# Reading a minibinder interface on a calcineurin-like phosphoesterase

The binder covers a patch of helices and loops on a calcineurin-like phosphoesterase domain-containing protein, where charged and polar side chains mingle with a few nonpolar ones. All structures and outcomes here are computed predictions, and none is a measurement.

Target: MRLAIGDIHGCLTSLRTMLDVIQPTPDDLIVTLGDYVDRGPDSKGVIDDLLSLKKTHNFIHLMGNHEIQMIRALETSQDRSRFLSGLCGGQDTLDSYGGGFDDVPEEHWDFIHSAELYHELEKHILVHAGIEENIPVDSQDQETYYYQRFHSQQPHQSGKTVVCGHTIQGDLPTDLGYAICLDTCAYGGGWLSALDVDTGEIWQTNEQGQSRELHRNDLA

Starting binder, 68 residues: MRRREDWTPEEEEARRLRYLFLMGVDYLEDYPTPEYSREELIEIFIDEMMKGESEPAKEVIRKRLRAV

Predicted starting complex, target first:
């Protein structure tokens, strides 16, 4: 099984419910698409659980724009103010750690800094936000990996299906055939979404511990 | 393929303004809007995210966000 998991945004209950329902084995591949922190109630708990998952499973974590914003918050006072604003939601992340940047453990910074830009499979490209269609996946402008809006995604020159998050959809993922977006707004009373990229099976979970299943073919 | 450390001050400024523009697009498209006009949302973004930026830089971002 090869799983892609959308934007988690500190939604620890949704993540735990997801993994409990799916029950991935150590031989399965799990790819989280970025945006682990900000807005939701327990960004620290999410990273704690992802670190534990990495010890027991074949696990790859991608860089989201919220991780980039958190990294940049240490570089300048302007980027710190941006991260902590209500618009980014970084104060929710710091509150989950106890309120300050000094409360974030080195192991959690290492997890954030080690996130990958994309992950390429035989038939799929997994990325946080998107890729420009006429540029090789390894040669994109870095901001494209984190910030491309889903409505701008076109069929990539590789012929591979793009699997991404970042751009908030409604209650269900959006499937364009050549691209699928899994950001179903987990933190905003919505759903955390996961896709088996091989079978098209989709799981959704929420902060109330509810779960549902559908198939990629059930999307409009 | 120039590395980041080789960028001129003008290239660094252009990259930074692109970054701020991209954050602004996210805000405008994802923000629930019944209380504020698009123009009001642009000014909220400028006030929150561009504190201490120059007025020319703010005007570049305003112009770009109005065009989206």
């Amino acid at each position: 099984m090869r799983l892609a998991i959308g934007d988690i945004h500190g939604c620890l209950t949704s993540l735990r419910t997801m993994l409990d329902v799916i029950q991935p084995t150590p031989d399965d591949l799990i790819v989280t698409l970025g945006d682990y922190v900000d807005r939701g109630p327990d960004s620290k708990g999410v990273i704690d659980d992802l670190l534990s998952l990495k010890k027991t499973h074949n696990f790859i974590h991608l860089m989201g724009n919220h991780e980039i914003q958190m990294i940049r918050a240490l570089e300048t006072s302007q980027d710190r103010s941006r991260f902590l604003s209500g618009l980014c939601g970084g104060q929710d992340t710091l509150d989950s750690y106890g309120g300050g940047f000094d409360d974030v453990p080195e192991e959690h910074w290492d997890f954030i800094h080690s996130a990958e830009l994309y992950h390429e499979l035989e038939k799929h490209i997994l990325v946080h936000a998107g890729i420009e269609e006429n540029i090789p996946v390894d040669s994109q402008d870095q901001e494209t990996y984190y910030y491309q809006r889903f409505h701008s995604q076109q069929p990539h020159q590789s012929g591979k299906t793009v699997v991404c998050g970042h751009t908030i959809q409604g209650d269900l993922p959006t499937d364009l055939g050549y691209a699928i977006c899994l950001d179903t707004c987990a933190y905003g009373g919505g759903w955390l979404s996961a896709l088996d990229v091989d079978t098209g099976e989709i799981w959704q979970t929420n902060e109330q511990g509810q779960s549902r299943e559908l198939h990629r073919n059930d999307l409009a | 393929m120039r590395r980041r450390e080789d960028w001129t001050p003008e290239e660094e400024e252009a990259r930074r303004l692109r970054y701020l523009f991209l954050m602004g697009v996210d805000y405008l498209e994802d923000y629930p809007t019944p209380e504020y006009s698009r123009e009001e949302l642009i000014e909220i973004f400028i006030d929150e995210m561009m504190k201490g930026e120059s007025e020319p830089a703010k005007e570049v971002i305003r112009k770009r966000l109005r065009a989206v």

Each mutant carries one substitution in the binder and is compared with the reference, the best design so far.

## Asp30Glu

What happens if this helix 1 acid grows by one carbon?

Result: The substitution is predicted to be severely damaging. Asp30 forms a salt bridge with target Arg149 and packs against Ile168. Glu30 keeps the packing but pairs with target Arg39 instead, suggesting that reach matters as well as charge.

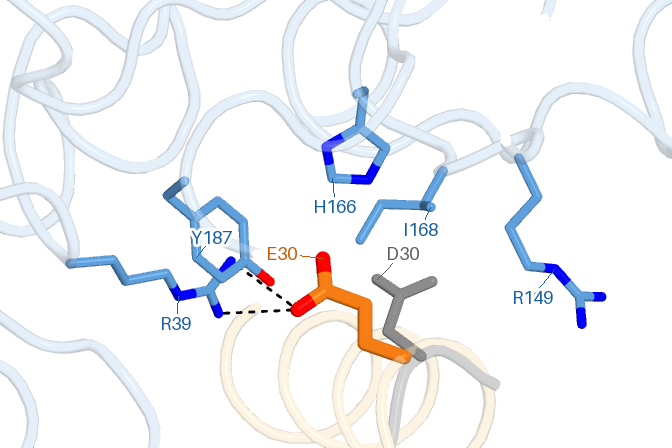
Asp30Glu, with the old side chain gray, the new one orange, and target residues including Arg39, Arg149 and Ile168 blue. These views use one predicted model apiece and draw its polar contacts as dashes; some don't hold up in repeat predictions, and the text doesn't count them.

## Met49Asp

Can aspartate stand in for this helix 2 methionine?

Result: Heavy damage is predicted. Met49 rests against target Arg82, Leu87 and Cys88, with a backbone hydrogen bond to Arg82. The mutant cannot be placed reliably; a short, charged side chain probably suits this partly nonpolar site poorly.

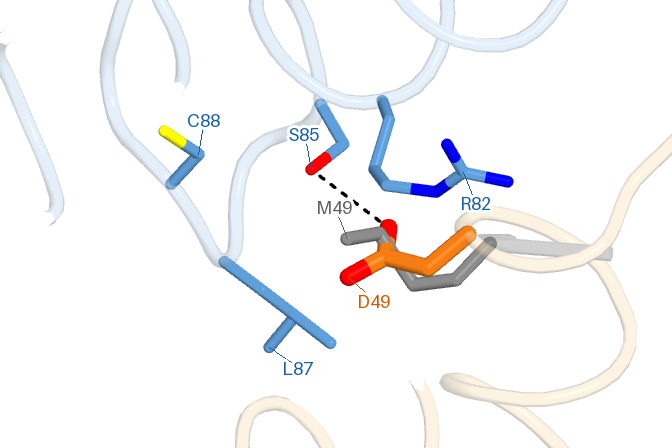
Met49Asp with target Arg82, Leu87 and Cys88.

## Phe45Pro

How does helix 2 take a proline?

Result: It is predicted to be damaging. Both residues only graze target Leu87, and binder Glu48 even gains a hydrogen bond to the target's Gly86 backbone. The likelier cause lies within the binder, since proline lacks the amide hydrogen a helix relies on.

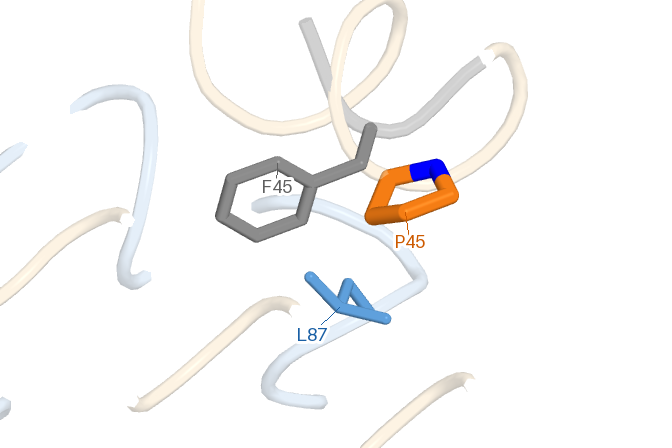
Phe45Pro with target Leu87.

## Arg16Met

What follows from removing this positive charge in helix 1?

Result: The mutant is predicted to be advantageous and becomes the reference. Arg16 sits near target Arg82, a like charge, whereas neutral Met16 packs against it, plausibly relieving repulsion. Binder Arg18 also gains a salt bridge with target Glu143, and binder Tyr19 trades target Tyr147 for Gln69.

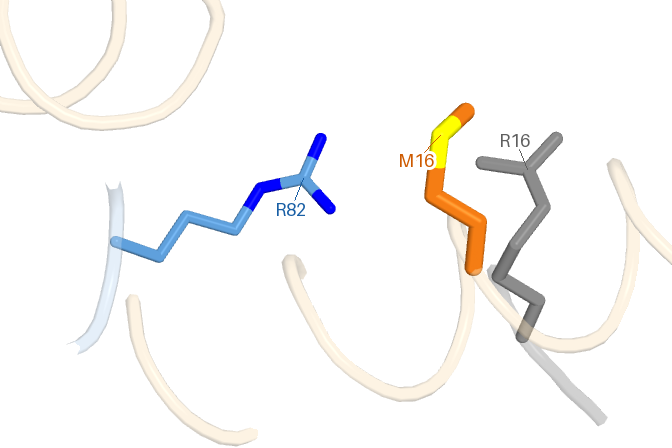
Arg16Met with target Arg82.

## Met1Leu

Does leucine at the N-terminus make a difference?

Result: It is predicted to be tolerated, and the reference stays. Met1 has no lasting target contact, and Leu1 merely brushes target Gln142. Binder Tyr19 regains target Tyr147 while Met16 loses Arg82, hinting that removing the charge at position 16 matters more than packing there.

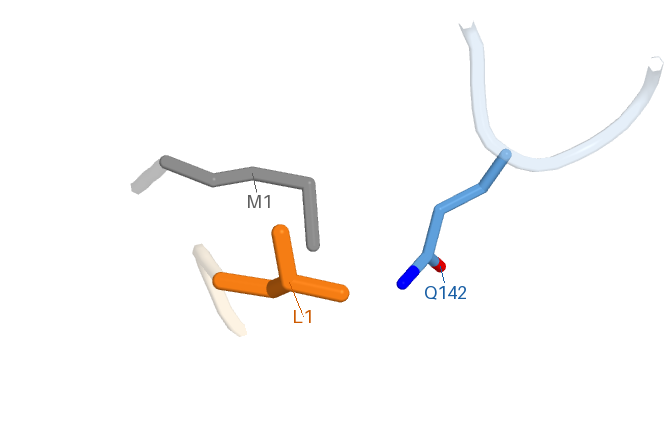
Met1Leu with target Gln142, the old binder overlaid on the new pose.

## Arg4Tyr

What does tyrosine do at this position in the N-terminal loop?

Result: The prediction is strongly damaging. In the reference, Arg4 forms a salt bridge with target Glu75. The mutant sits differently on the target, with Tyr4 just skimming target Arg212, so the charge pair may help fix the binder's orientation.

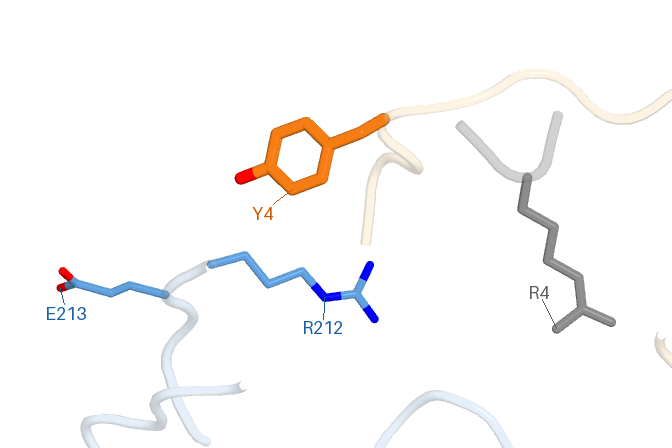
Arg4Tyr with target Arg212 and Glu213, the old binder overlaid on the new pose.

## Met23Phe

How does an aromatic ring fare midway along helix 1?

Result: Phenylalanine is predicted to be damaging. Met23 packs against target Gln69 and Tyr147; Phe23 keeps these and adds Leu87 and Cys88. Binder Tyr19, however, exchanges target Arg72 for Tyr147, and Arg18 loses its bridge to Glu143. The rigid ring may gain its contacts at its neighbours' expense.

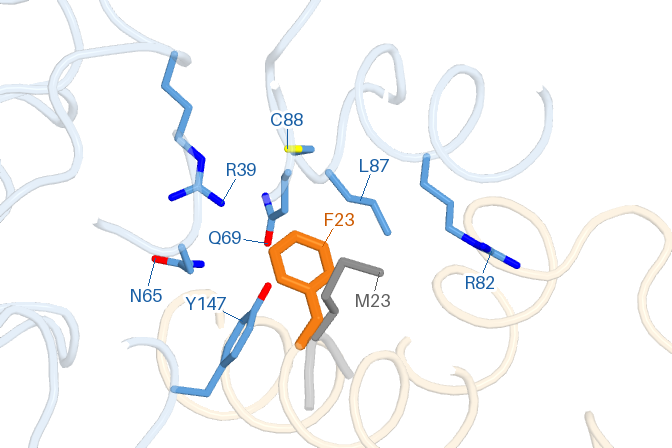
Met23Phe with target Gln69, Leu87, Cys88 and Tyr147.

## Asp30Trp

What if position 30 carries a large aromatic side chain?

Result: This substitution is predicted to be very damaging. Trp30 packs against target Arg39, Ile168 and Tyr187 and hydrogen-bonds to Tyr187, but forfeits the Arg149 salt bridge. Other contacts go too, including binder Glu29's hydrogen bond to target His151. Both mutants at position 30 lose Arg149, making that bridge the likely requirement.

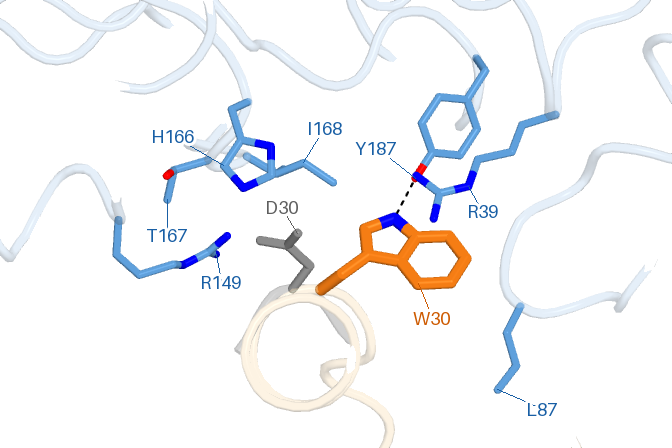
Asp30Trp with target Arg39, Arg149, Ile168 and Tyr187.

## Met23Tyr

How does tyrosine compare with methionine at position 23?

Result: A large loss is predicted. Where Met23 lies against target Gln69 and Tyr147, the mutant yields no trustworthy arrangement. Its hydroxyl may add bulk and an unmet hydrogen-bonding need where a ring already fits poorly.

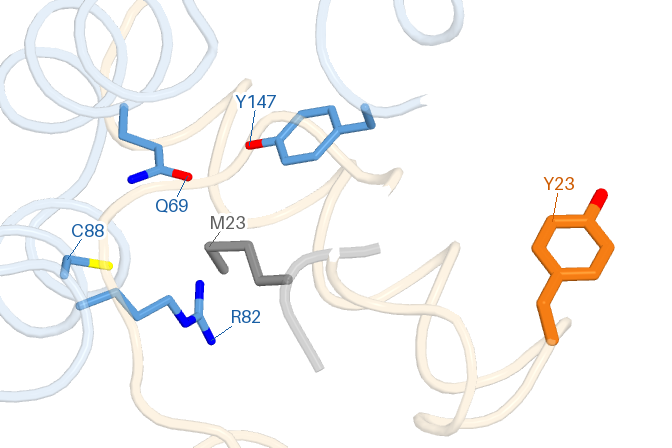
Met23Tyr overlaid on the earlier design's pose, with target Gln69, Arg82, Cys88 and Tyr147.

## Arg18Tyr

Can tyrosine replace this helix 1 arginine?

Result: The swap is predicted to be tolerated, without displacing the reference. Arg18 forms salt bridges with target Asp141 and Glu143 and packs against the latter; Tyr18 retains only the packing. These bridges may add little because water competes for the charges.

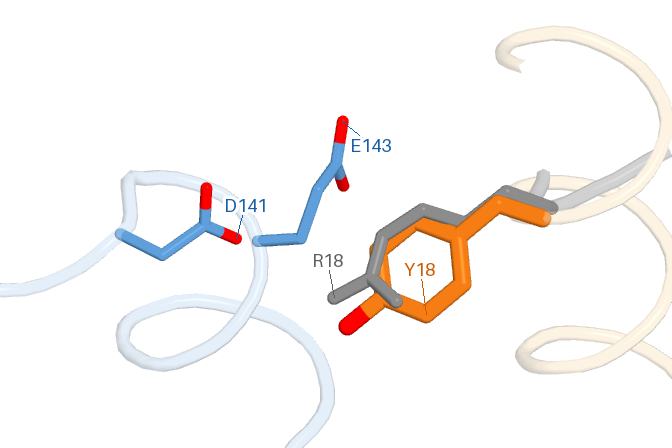
Arg18Tyr with target Asp141 and Glu143.

## Asp26Asn

What happens when this helix 1 acid becomes an amide?

Result: The amide is predicted to be damaging. Asp26 forms a salt bridge with target Arg149 and a hydrogen bond with His166. Asn26 hydrogen-bonds to both and packs against Arg149, though binder Val25 loses that arginine, among other packing changes. With shape nearly conserved, the missing charge is the probable cause.

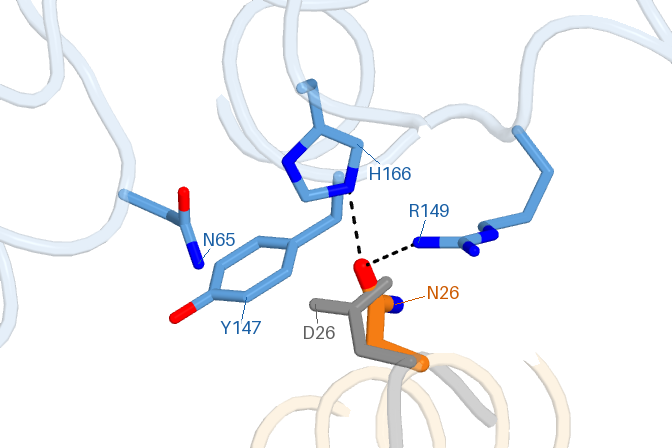
Asp26Asn with target Arg149 and His166.

## Glu48Ala

What comes of trimming this helix 2 glutamate to alanine?

Result: Severe damage is predicted. Glu48 packs against target Leu87, whereas the mutant finds no dependable placement. Glutamate's carbon chain may help cover the leucine, although this contact alone hardly explains so large an effect.

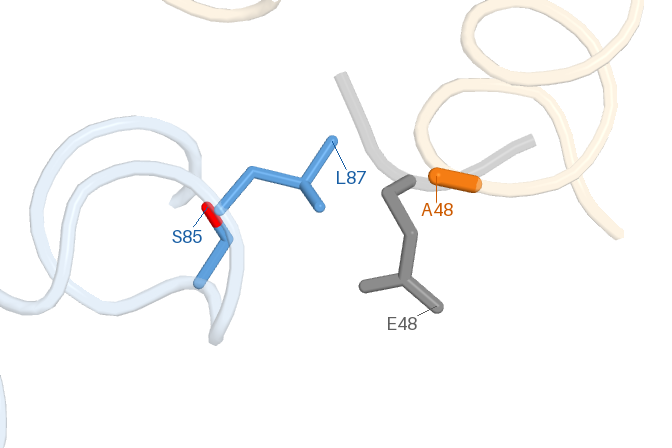
Glu48Ala overlaid on the earlier design's pose, with target Ser85 and Leu87.

## Leu20Val

How does a smaller branched side chain fare here in helix 1?

Result: Valine is predicted to be advantageous, and this mutant, which retains Met16, becomes the reference. Both leucine and valine pack against target Arg82, but binder Tyr19 now also reaches target Asp79, and Glu48 reaches Ser85. Less bulk may let both helices settle closer.

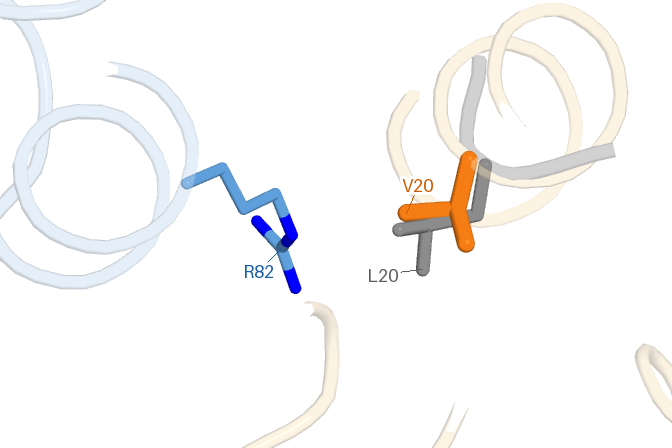
Leu20Val with target Arg82.

## Met23Val

What does valine do at position 23?

Result: Here it is predicted to be damaging. In the current reference Met23 packs against target Gln69; Val23 touches Tyr147 instead. Taken with the aromatic mutants, this suggests a site suited to a long, slim, flexible side chain.

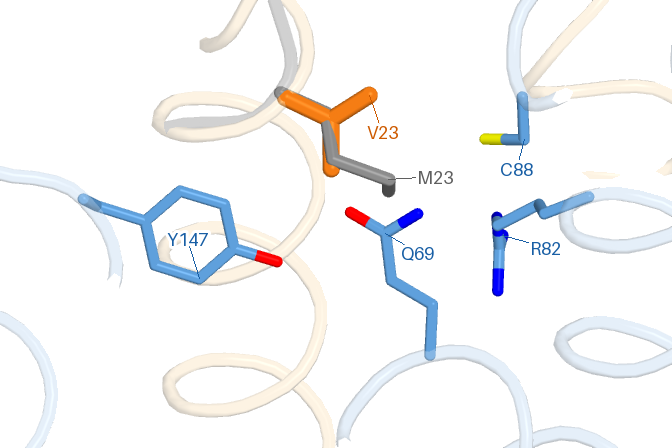
Met23Val with target Gln69 and Tyr147.

## Arg2Lys

Does it matter which basic residue occupies this loop position?

Result: Lysine is predicted to be tolerated, leaving the reference in place. Neither side chain holds a contact with the target, and the charge is conserved.

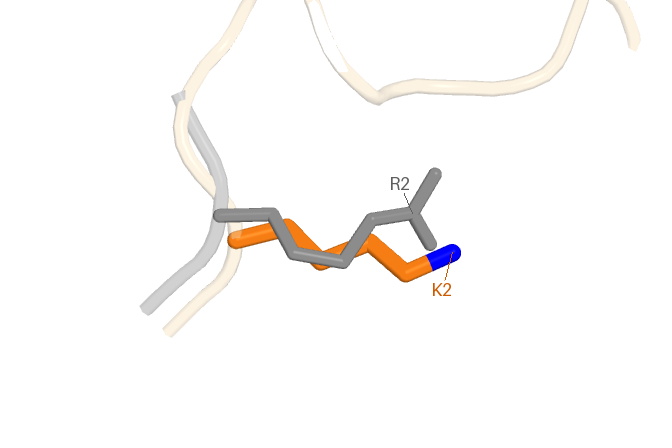
Arg2Lys, with no target residue near enough to draw.

## Tyr31Met

What about methionine in the loop after helix 1?

Result: The predicted effect is neutral, and the reference stands. Neither Tyr31 nor Met31 engages the target consistently, which probably explains the indifference.

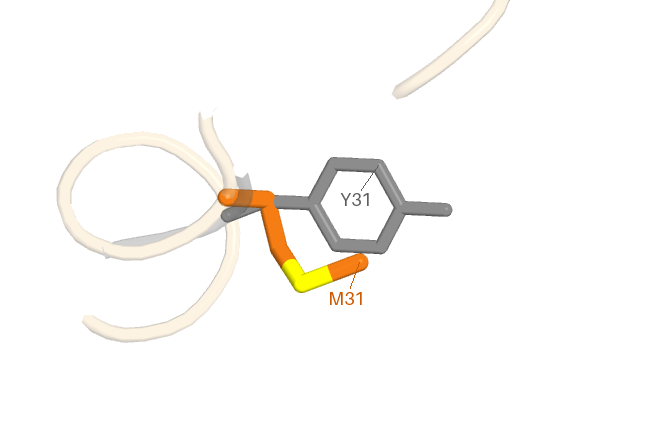
Tyr31Met, with no target residue close enough to show.

## The resulting design

The best design is Arg16Met/Leu20Val. It is predicted to be far better than the start, and its interface is modelled with confidence.

Final binder: MRRREDWTPEEEEARMLRYVFLMGVDYLEDYPTPEYSREELIEIFIDEMMKGESEPAKEVIRKRLRAV

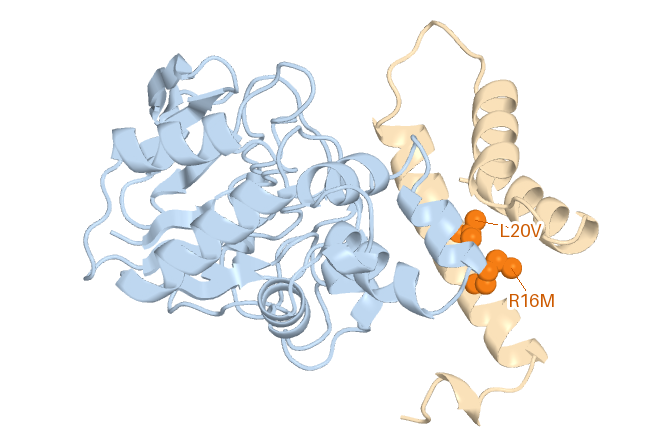
The final complex, with the target pale blue, the binder pale orange, and Met16 and Val20 as orange spheres.

## What this target wants

The predictions favor acids around target Arg149, specifically aspartate at binder positions 26 and 30. Glu29 joins this cluster but is untested. Beside target Arg82 they favor uncharged, modestly sized side chains, Met16 and Val20. They also favor keeping flexible Met23 against target Gln69, Glu48 and Met49 over Leu87, and Arg4 paired with Glu75. Binder Tyr19, Leu22, Val25, Tyr27 and Glu53 contribute contacts but are never varied, while positions 1, 2, 18 and 31 accept the substitutions tried.

The predictions argue against a positive charge at position 16, rings or valine at 23, a neutral amide at 26, longer side chains at 30, proline at 45, truncation at 48 and aspartate at 49. Extra contacts alone are a poor guide, particularly when they cost a salt bridge to target Arg149.